Researcher: The target is the Na+-translocating membrane potential-generating system MpsC domain-containing protein from Lactobacillales, possibly just one domain of it.

Target sequence: MREYAKVNRIVSEFMNLFDEYNINKYQMDLCIATDKQSTSVIKFDGKKADLPQSFIDQLDDLNARRQPEIEYYYEDLLGIRNDTFNTEILAAAIDYVTFDVTETGFLIYIERVYH

Starting minibinder, 75 residues: MTADELLDYGGEVLALIENDEYFKYEARDLSGQMNFLDLVKDNEYKGTRERAKAQLEAVIAKTLVTIEEKEAARN

In silico complex, binder last:
Amino acid sequence: MREYAKVNRIVSEFMNLFDEYNINKYQMDLCIATDKQSTSVIKFDGKKADLPQSFIDQLDDLNARRQPEIEYYYEDLLGIRNDTFNTEILAAAIDYVTFDVTETGFLIYIERVYH
Amino acid sequence: MTADELLDYGGEVLALIENDEYFKYEARDLSGQMNFLDLVKDNEYKGTRERAKAQLEAVIAKTLVTIEEKEAARN
């Protein structure tokens, strides 16, 4: 699978999360890596009041599940299970994630190295 | 400590490990958190900047501990 398509599927998984929480207003900045060892960067800046703890817990779970030794096995599963947000599969595809959730919105910052 | 001072400190720690494959994940985590603070340091939402600073402080501390542990294991 092309690197562009892998990054597209990562974005789609986050859009599924946002749909789940009725987040309909957000900005995305996207820089897709074109060469091996360069880094794709995905930034989400969304407006949504009173996001529940379960949203934060899912982002925390994504951050905590970064397991580089198994990422090879999960990369081919990315985007195949599109009914729900799956933190195990997504965590295997991402090299770094961090976030801030406020009373009025959220910022999510994601990096992926082209391997 | 200001965001800029903290970024400078993080850069000093990153320089210890950034070119060593043994620490590639630590370098990625530290660099990523520094990039996030840099993204939000001038953000008008004061709480976001302070939380990003705290996140970077935690990653620096974890990185320094990990450096000591992995260097001990290397010997």

Where does the binder sit?

Modeller: Its second and third helices lie against a site made mostly of strands. There the target offers Tyr96, Thr98, Phe99, Leu107 and Tyr109, along with the acidic Asp95, Asp100 and Glu111. The structures and all effects on binding are computed, and none has been tested experimentally.

Researcher: We compare each candidate with the best so far, the working design. In helix 3, binder Arg51 rests against target Asp100 and forms a salt bridge with it. Is R51Q predicted to retain, exceed or fall short of the starting binding?

Modeller: It is predicted to fall short. Gln51 still touches Asp100, but the salt bridge is gone. A neutral amide is probably a poor substitute for arginine's charged guanidinium group beside that carboxylate.

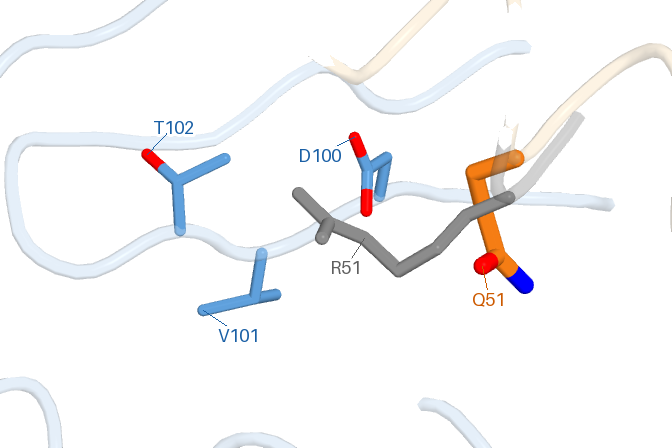
R51Q beside target Asp100, with the old side chain gray, the new one orange and target residues blue. Each close-up shows one of several predicted models, with close polar atoms joined by dashes; the text follows the consensus of the predictions, so the two can differ.

Researcher: Is predicted binding gained or reduced when R51M puts methionine opposite target Asp100?

Modeller: Reduced. Met51 reaches the aspartate but cannot pair with its charge, which likely accounts for some of the loss. Binder Phe36 also loses contact with target Phe99.

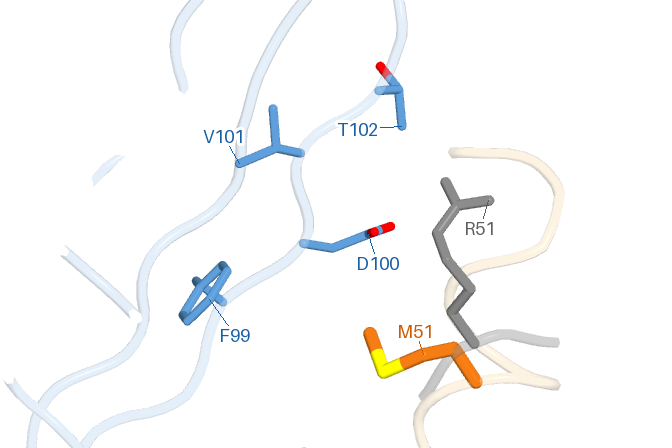
R51M with target Phe99, Asp100, Val101 and Thr102.

Researcher: In helix 2, binder Asn35 lies against target Tyr109 and hydrogen-bonds to target Glu111. Does N35Y improve recognition?

Modeller: No, predicted recognition worsens sharply. The binder can no longer be placed reliably, so any explanation is tentative, but the ring may be too large for a spot that suits a small amide.

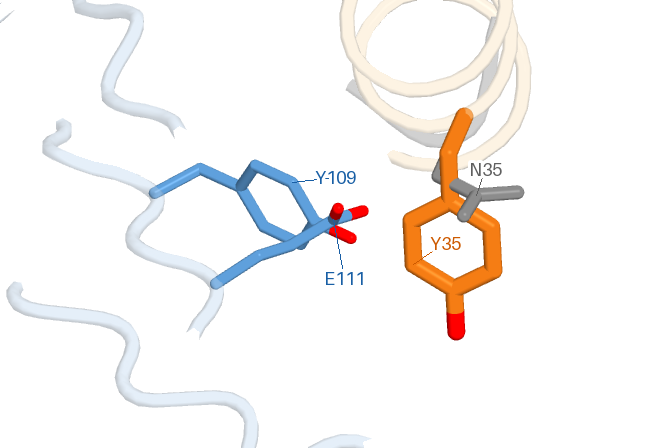
N35Y with target Tyr109 and Glu111.

Researcher: Binder Thr48, in helix 3, touches target Asp100 and hydrogen-bonds to it. Does T48K give better affinity than the working design has?

Modeller: No, poorer predicted affinity. Lys48 lies against target Leu107 and makes no salt bridge with Asp100. Threonine's short hydroxyl-bearing side chain seems better placed for that aspartate than a charge on a long arm.

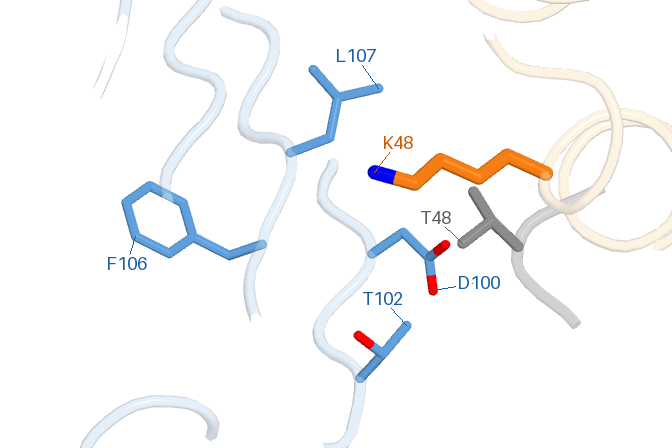
T48K with target Asp100, Thr102, Phe106 and Leu107.

Researcher: Binder Gln33, in helix 2, has a backbone hydrogen bond with target Tyr96, further hydrogen bonds to Tyr96 and Thr98, and packing against Thr98. What is Q33V likely to do to binding?

Modeller: It is expected to diminish it. No dependable bound arrangement emerges. Valine is short and branches next to the backbone, so it may both lack reach and sit poorly in the helix.

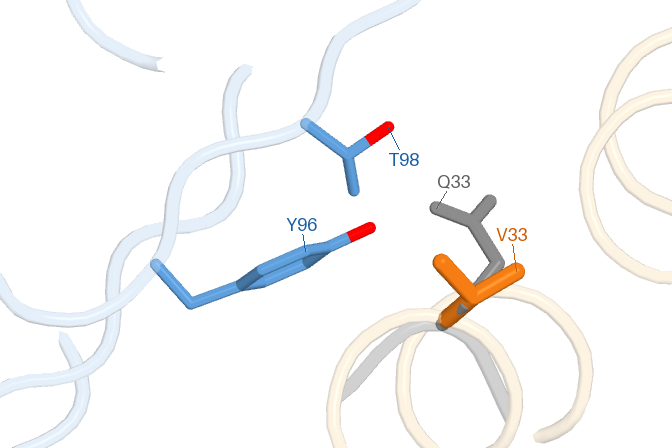
Q33V with target Tyr96 and Thr98.

Researcher: Back at binder Arg51 and its salt bridge to target Asp100, does R51I favour binding or disfavour it?

Modeller: It disfavours it in the predictions. Ile51 touches Asp100 without the bridge, and contacts shift elsewhere. Binder Arg28 gains a hydrogen bond to the target's Asp95 backbone, and binder Leu39 meets target Tyr109. Binder Tyr25 and Phe36 leave target Pro68 and Phe99 respectively, and binder Gln33 loses its backbone bond. The arginine may help hold the wider interface in register.

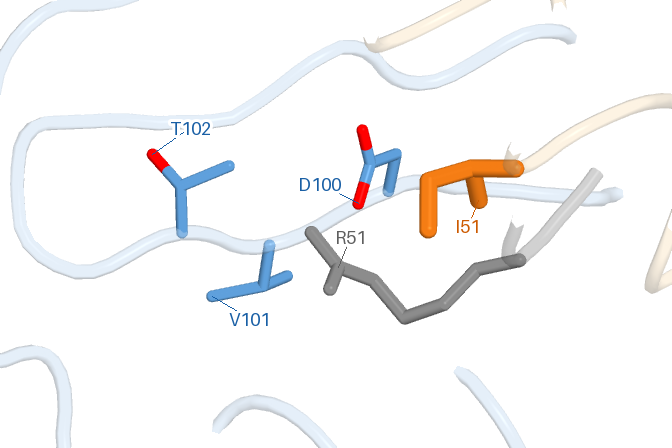
R51I with target Asp100, Val101 and Thr102.

Researcher: Binder Lys46, in the loop between those helices, has no steady contact with the target. Does K46E retain, exceed or fall short of the working design's binding?

Modeller: Its predicted binding exceeds it, and K46E is carried forward. Glu46 has no persistent partner in this candidate either, so the contacts don't explain the gain.

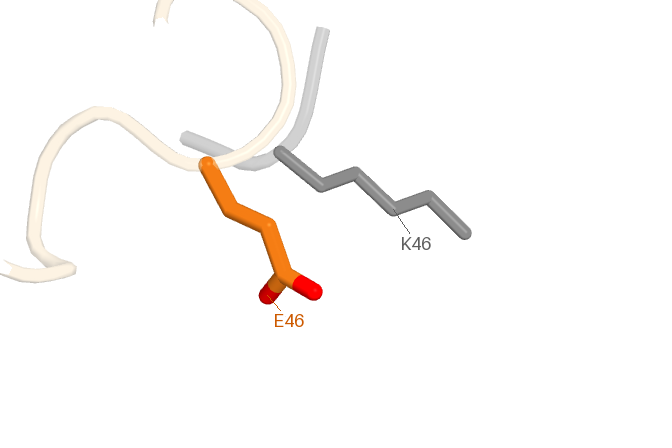
K46E, with no target residue near enough to be drawn.

Researcher: With Glu46 in place, binder Gln33 still hydrogen-bonds to target Tyr96 and Thr98. Is binding gained or reduced with Q33M?

Modeller: Gained, by a large predicted margin, so Q33M joins the working design. Met33 keeps only the backbone bond with Tyr96, while binder Glu46 gains a hydrogen bond to the backbone of target Glu103. A flexible, nonpolar side chain may cost less to remove from water here, and methionine suits helices, though the contacts alone don't account for so large a gain.

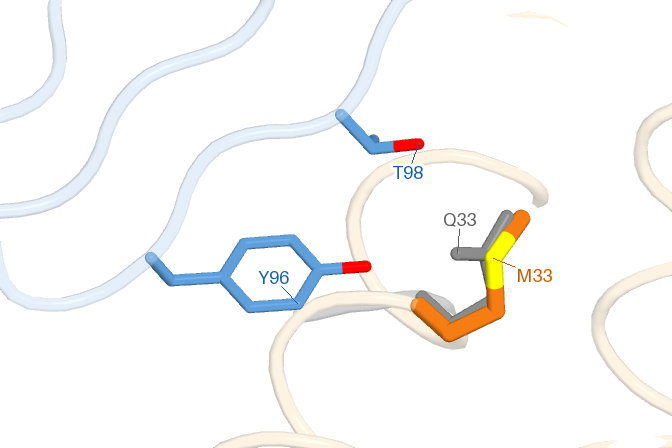
Q33M with target Tyr96 and Thr98.

Researcher: Binder Met33 now makes just that backbone bond with target Tyr96. Does M33R confer improved recognition?

Modeller: No, modelled recognition is far worse. Arg33 keeps the backbone bond, adds hydrogen bonds to target Tyr96 and Thr98, and leans on Tyr96. Binder Tyr45 gains contacts with target Asp45 and Leu107, but binder Glu46 loses its hold on target Thr102 and Glu103. The extra bonds perhaps fail to repay the cost of partly burying a charge and disturbing the loop.

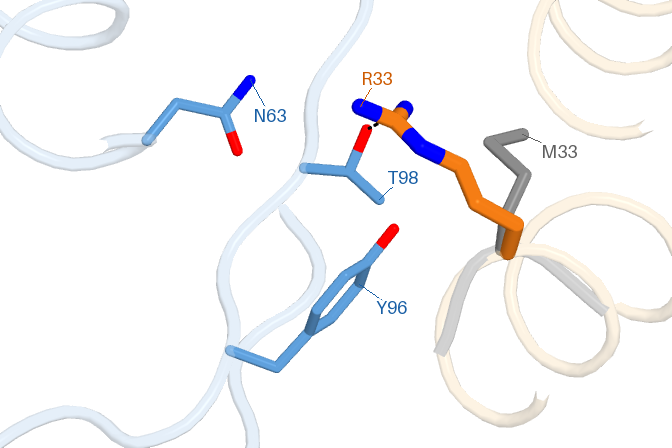
M33R with target Asn63, Tyr96 and Thr98.

Researcher: Binder Gly32, in helix 2, only grazes target Tyr96, Tyr109 and Glu111. Does G32P give better affinity?

Modeller: No, much poorer predicted affinity, with no trustworthy placement on the target. Proline lacks the backbone NH that a helix needs, so it probably distorts the segment carrying binder Met33, Asn35 and Phe36.

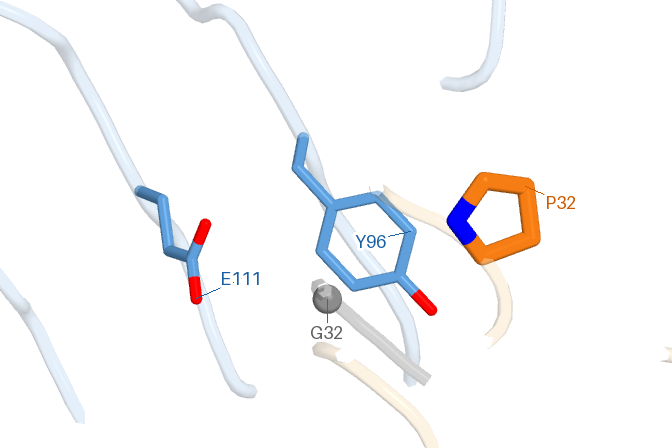
G32P laid onto the earlier design's pose, with target Tyr96 and Glu111.

Researcher: Binder Gln55, in helix 3, now just brushes target Thr98 and Phe99. What is Q55K likely to do to binding?

Modeller: It is expected to enhance it, and the mutation is kept. Lys55 hydrogen-bonds to the backbone of Phe99, and binder Phe36 regains contact with target Leu107. Lysine's reach likely helps, and its positive charge may suit this acidic neighbourhood.

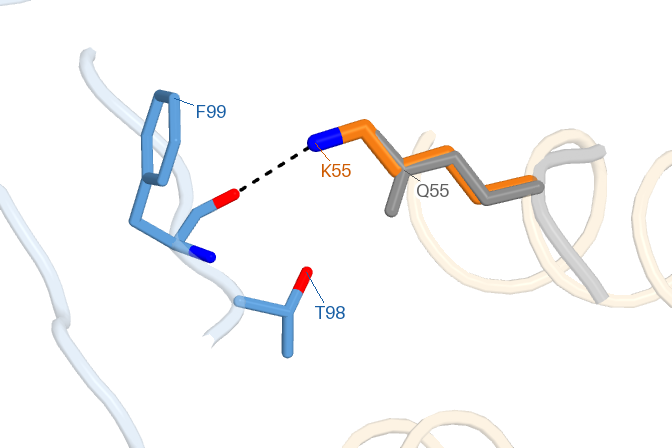
Q55K with target Thr98 and Phe99.

Researcher: Binder Asp29, in helix 2, has only a glancing contact with target Tyr96. Does D29A favour binding or disfavour it?

Modeller: It is predicted to disfavour it. Ala29 touches Tyr96 just as lightly, so the contacts leave this loss unexplained.

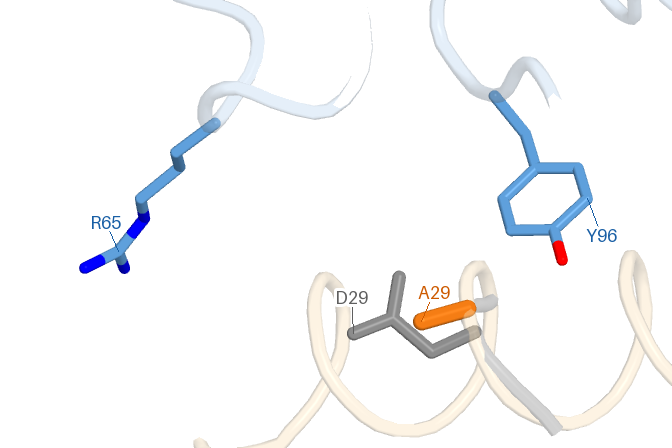
D29A with target Arg65 and Tyr96.

Researcher: Binder Arg51 still forms its salt bridge with target Asp100. Does R51L match, exceed or fall short of the working design?

Modeller: Its computed binding falls far short, and the bound arrangement becomes uncertain. Leucine offers the carboxylate neither charge nor hydrogen bonds, which is probably part of the problem.

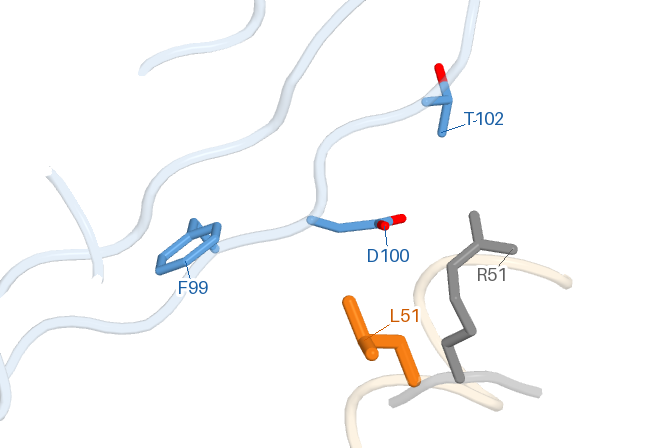
R51L with target Phe99, Asp100 and Thr102.

Researcher: Binder Tyr25, in helix 2, now rests on Arg65 in a target loop. Is binding gained or reduced with Y25Q?

Modeller: Neither; predicted binding is about unchanged, and Tyr25 stays. Gln25 only skims target Arg66, suggesting that the ring's contact contributes little.

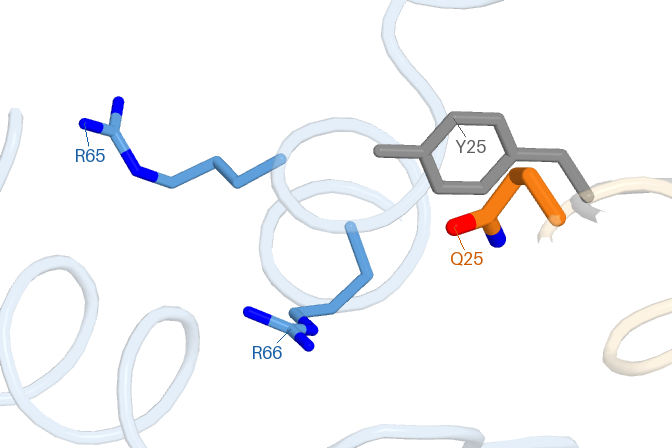
Y25Q with target Arg65 and Arg66.

Researcher: Does M33W, at the binder position with the backbone bond to target Tyr96, improve recognition?

Modeller: No, predicted recognition worsens greatly, and the complex cannot be modelled with confidence. The rigid indole may be too bulky for a space that methionine can bend into.

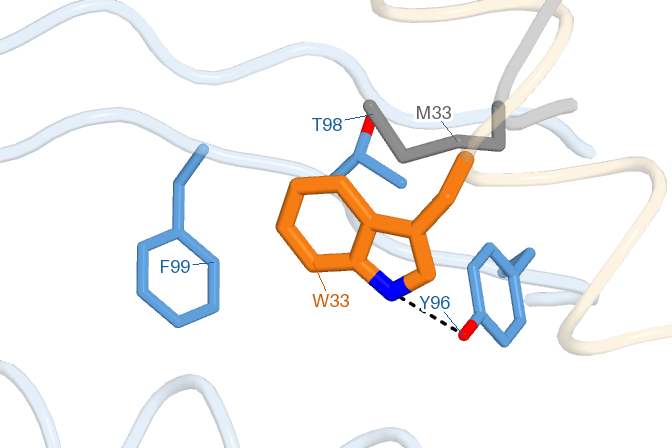
M33W with target Tyr96, Thr98 and Phe99.

Researcher: R51K puts lysine in place of the binder arginine paired with target Asp100. Does it give better affinity?

Modeller: No, poorer computed affinity. Lys51 keeps the salt bridge, but binder Phe36 loses contact with Asp100 and binder Glu46 loses its hydrogen bond to target Thr102. Charge alone appears insufficient. Arginine's longer reach and flat head, with several hydrogen-bond donors, may set the geometry.

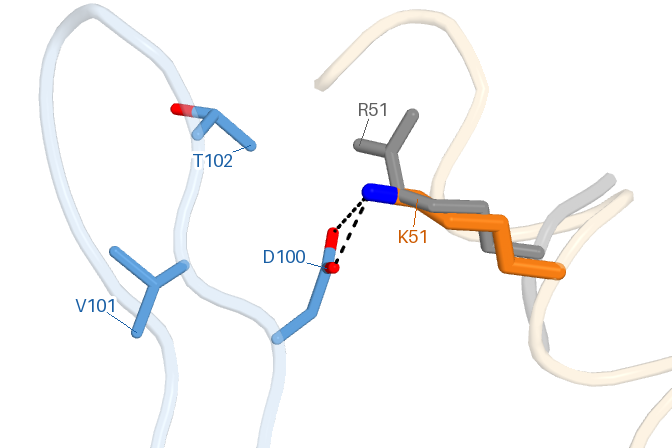
R51K with target Asp100, Val101 and Thr102.

Researcher: Binder Phe36, in helix 2, nestles among target Thr98, Phe99, Asp100, Leu107 and Tyr109. What is F36L likely to do to binding?

Modeller: It is expected to diminish it severely. The binder's position becomes unreliable. Leucine is also hydrophobic, but probably cannot cover this patch as the broad aromatic ring does.

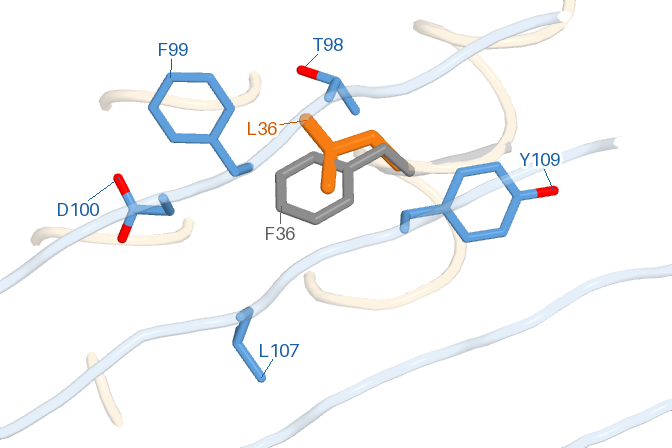
F36L laid onto the earlier design's pose, with target Thr98, Phe99, Asp100, Leu107 and Tyr109.

Researcher: Y25E replaces the binder tyrosine lying against target Arg65. Does it favour binding or disfavour it?

Modeller: Neither, the predictions suggest, so the working design stands. Glu25 finds no lasting partner. Binder Arg28 trades its salt bridge with target Asp95 for one with Glu111 and meets target Tyr96. Again, position 25 seems tolerant.

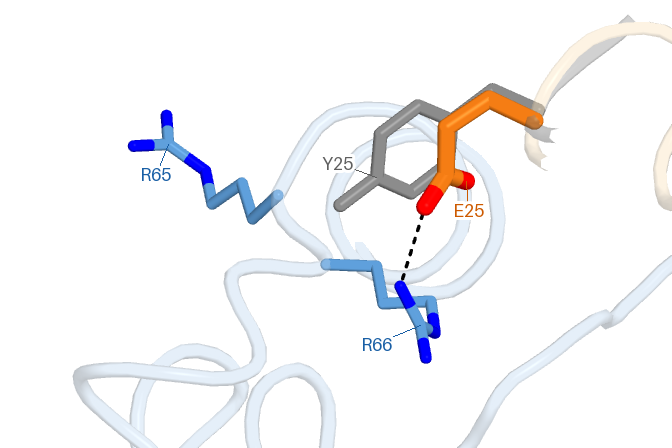
Y25E with target Arg65 and Arg66.

Researcher: Which design ranks best overall?

Modeller: The one carrying Q33M/K46E/Q55K. Its predicted binding is far better than the start's, and its interface is modelled with confidence.

Its sequence: MTADELLDYGGEVLALIENDEYFKYEARDLSGMMNFLDLVKDNEYEGTRERAKAKLEAVIAKTLVTIEEKEAARN

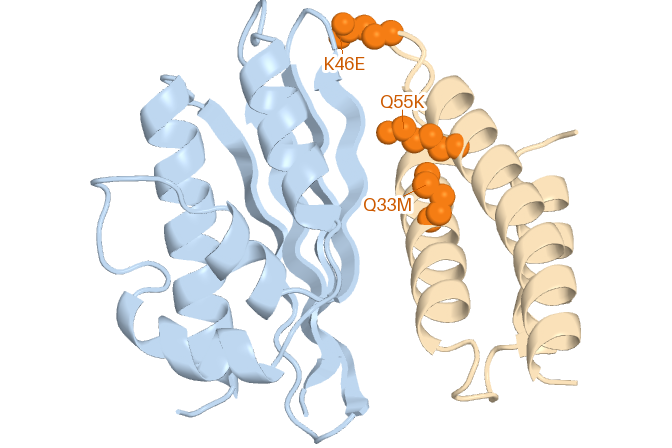
The whole final complex, with the target pale blue, the binder pale orange and the side chains of Q33M/K46E/Q55K as orange spheres.

Researcher: So what does this target want from a binder?

Modeller: The predictions favour an aromatic ring on the strands with well-placed polar groups around it. Binder Phe36 covers the patch around target Thr98, Leu107 and Tyr109, while the small amide of binder Asn35 bonds to target Glu111. Binder Thr48 and Arg51 both engage target Asp100, and no replacement tried matches them, even lysine.

They also favour flexible, nonpolar methionine at binder position 33, lysine at 55 reaching the target's Phe99 backbone, and glutamate at 46, which in the final model hydrogen-bonds to target Thr102 and Thr104. Aspartate is preferred to alanine at 29 for unclear reasons, while 25 accepts tyrosine, glutamine or glutamate.

They argue against proline at 32, tyrosine at 35, shrinking the ring at 36 to leucine, and a branched, bulky or positively charged side chain at 33, even one that adds hydrogen bonds.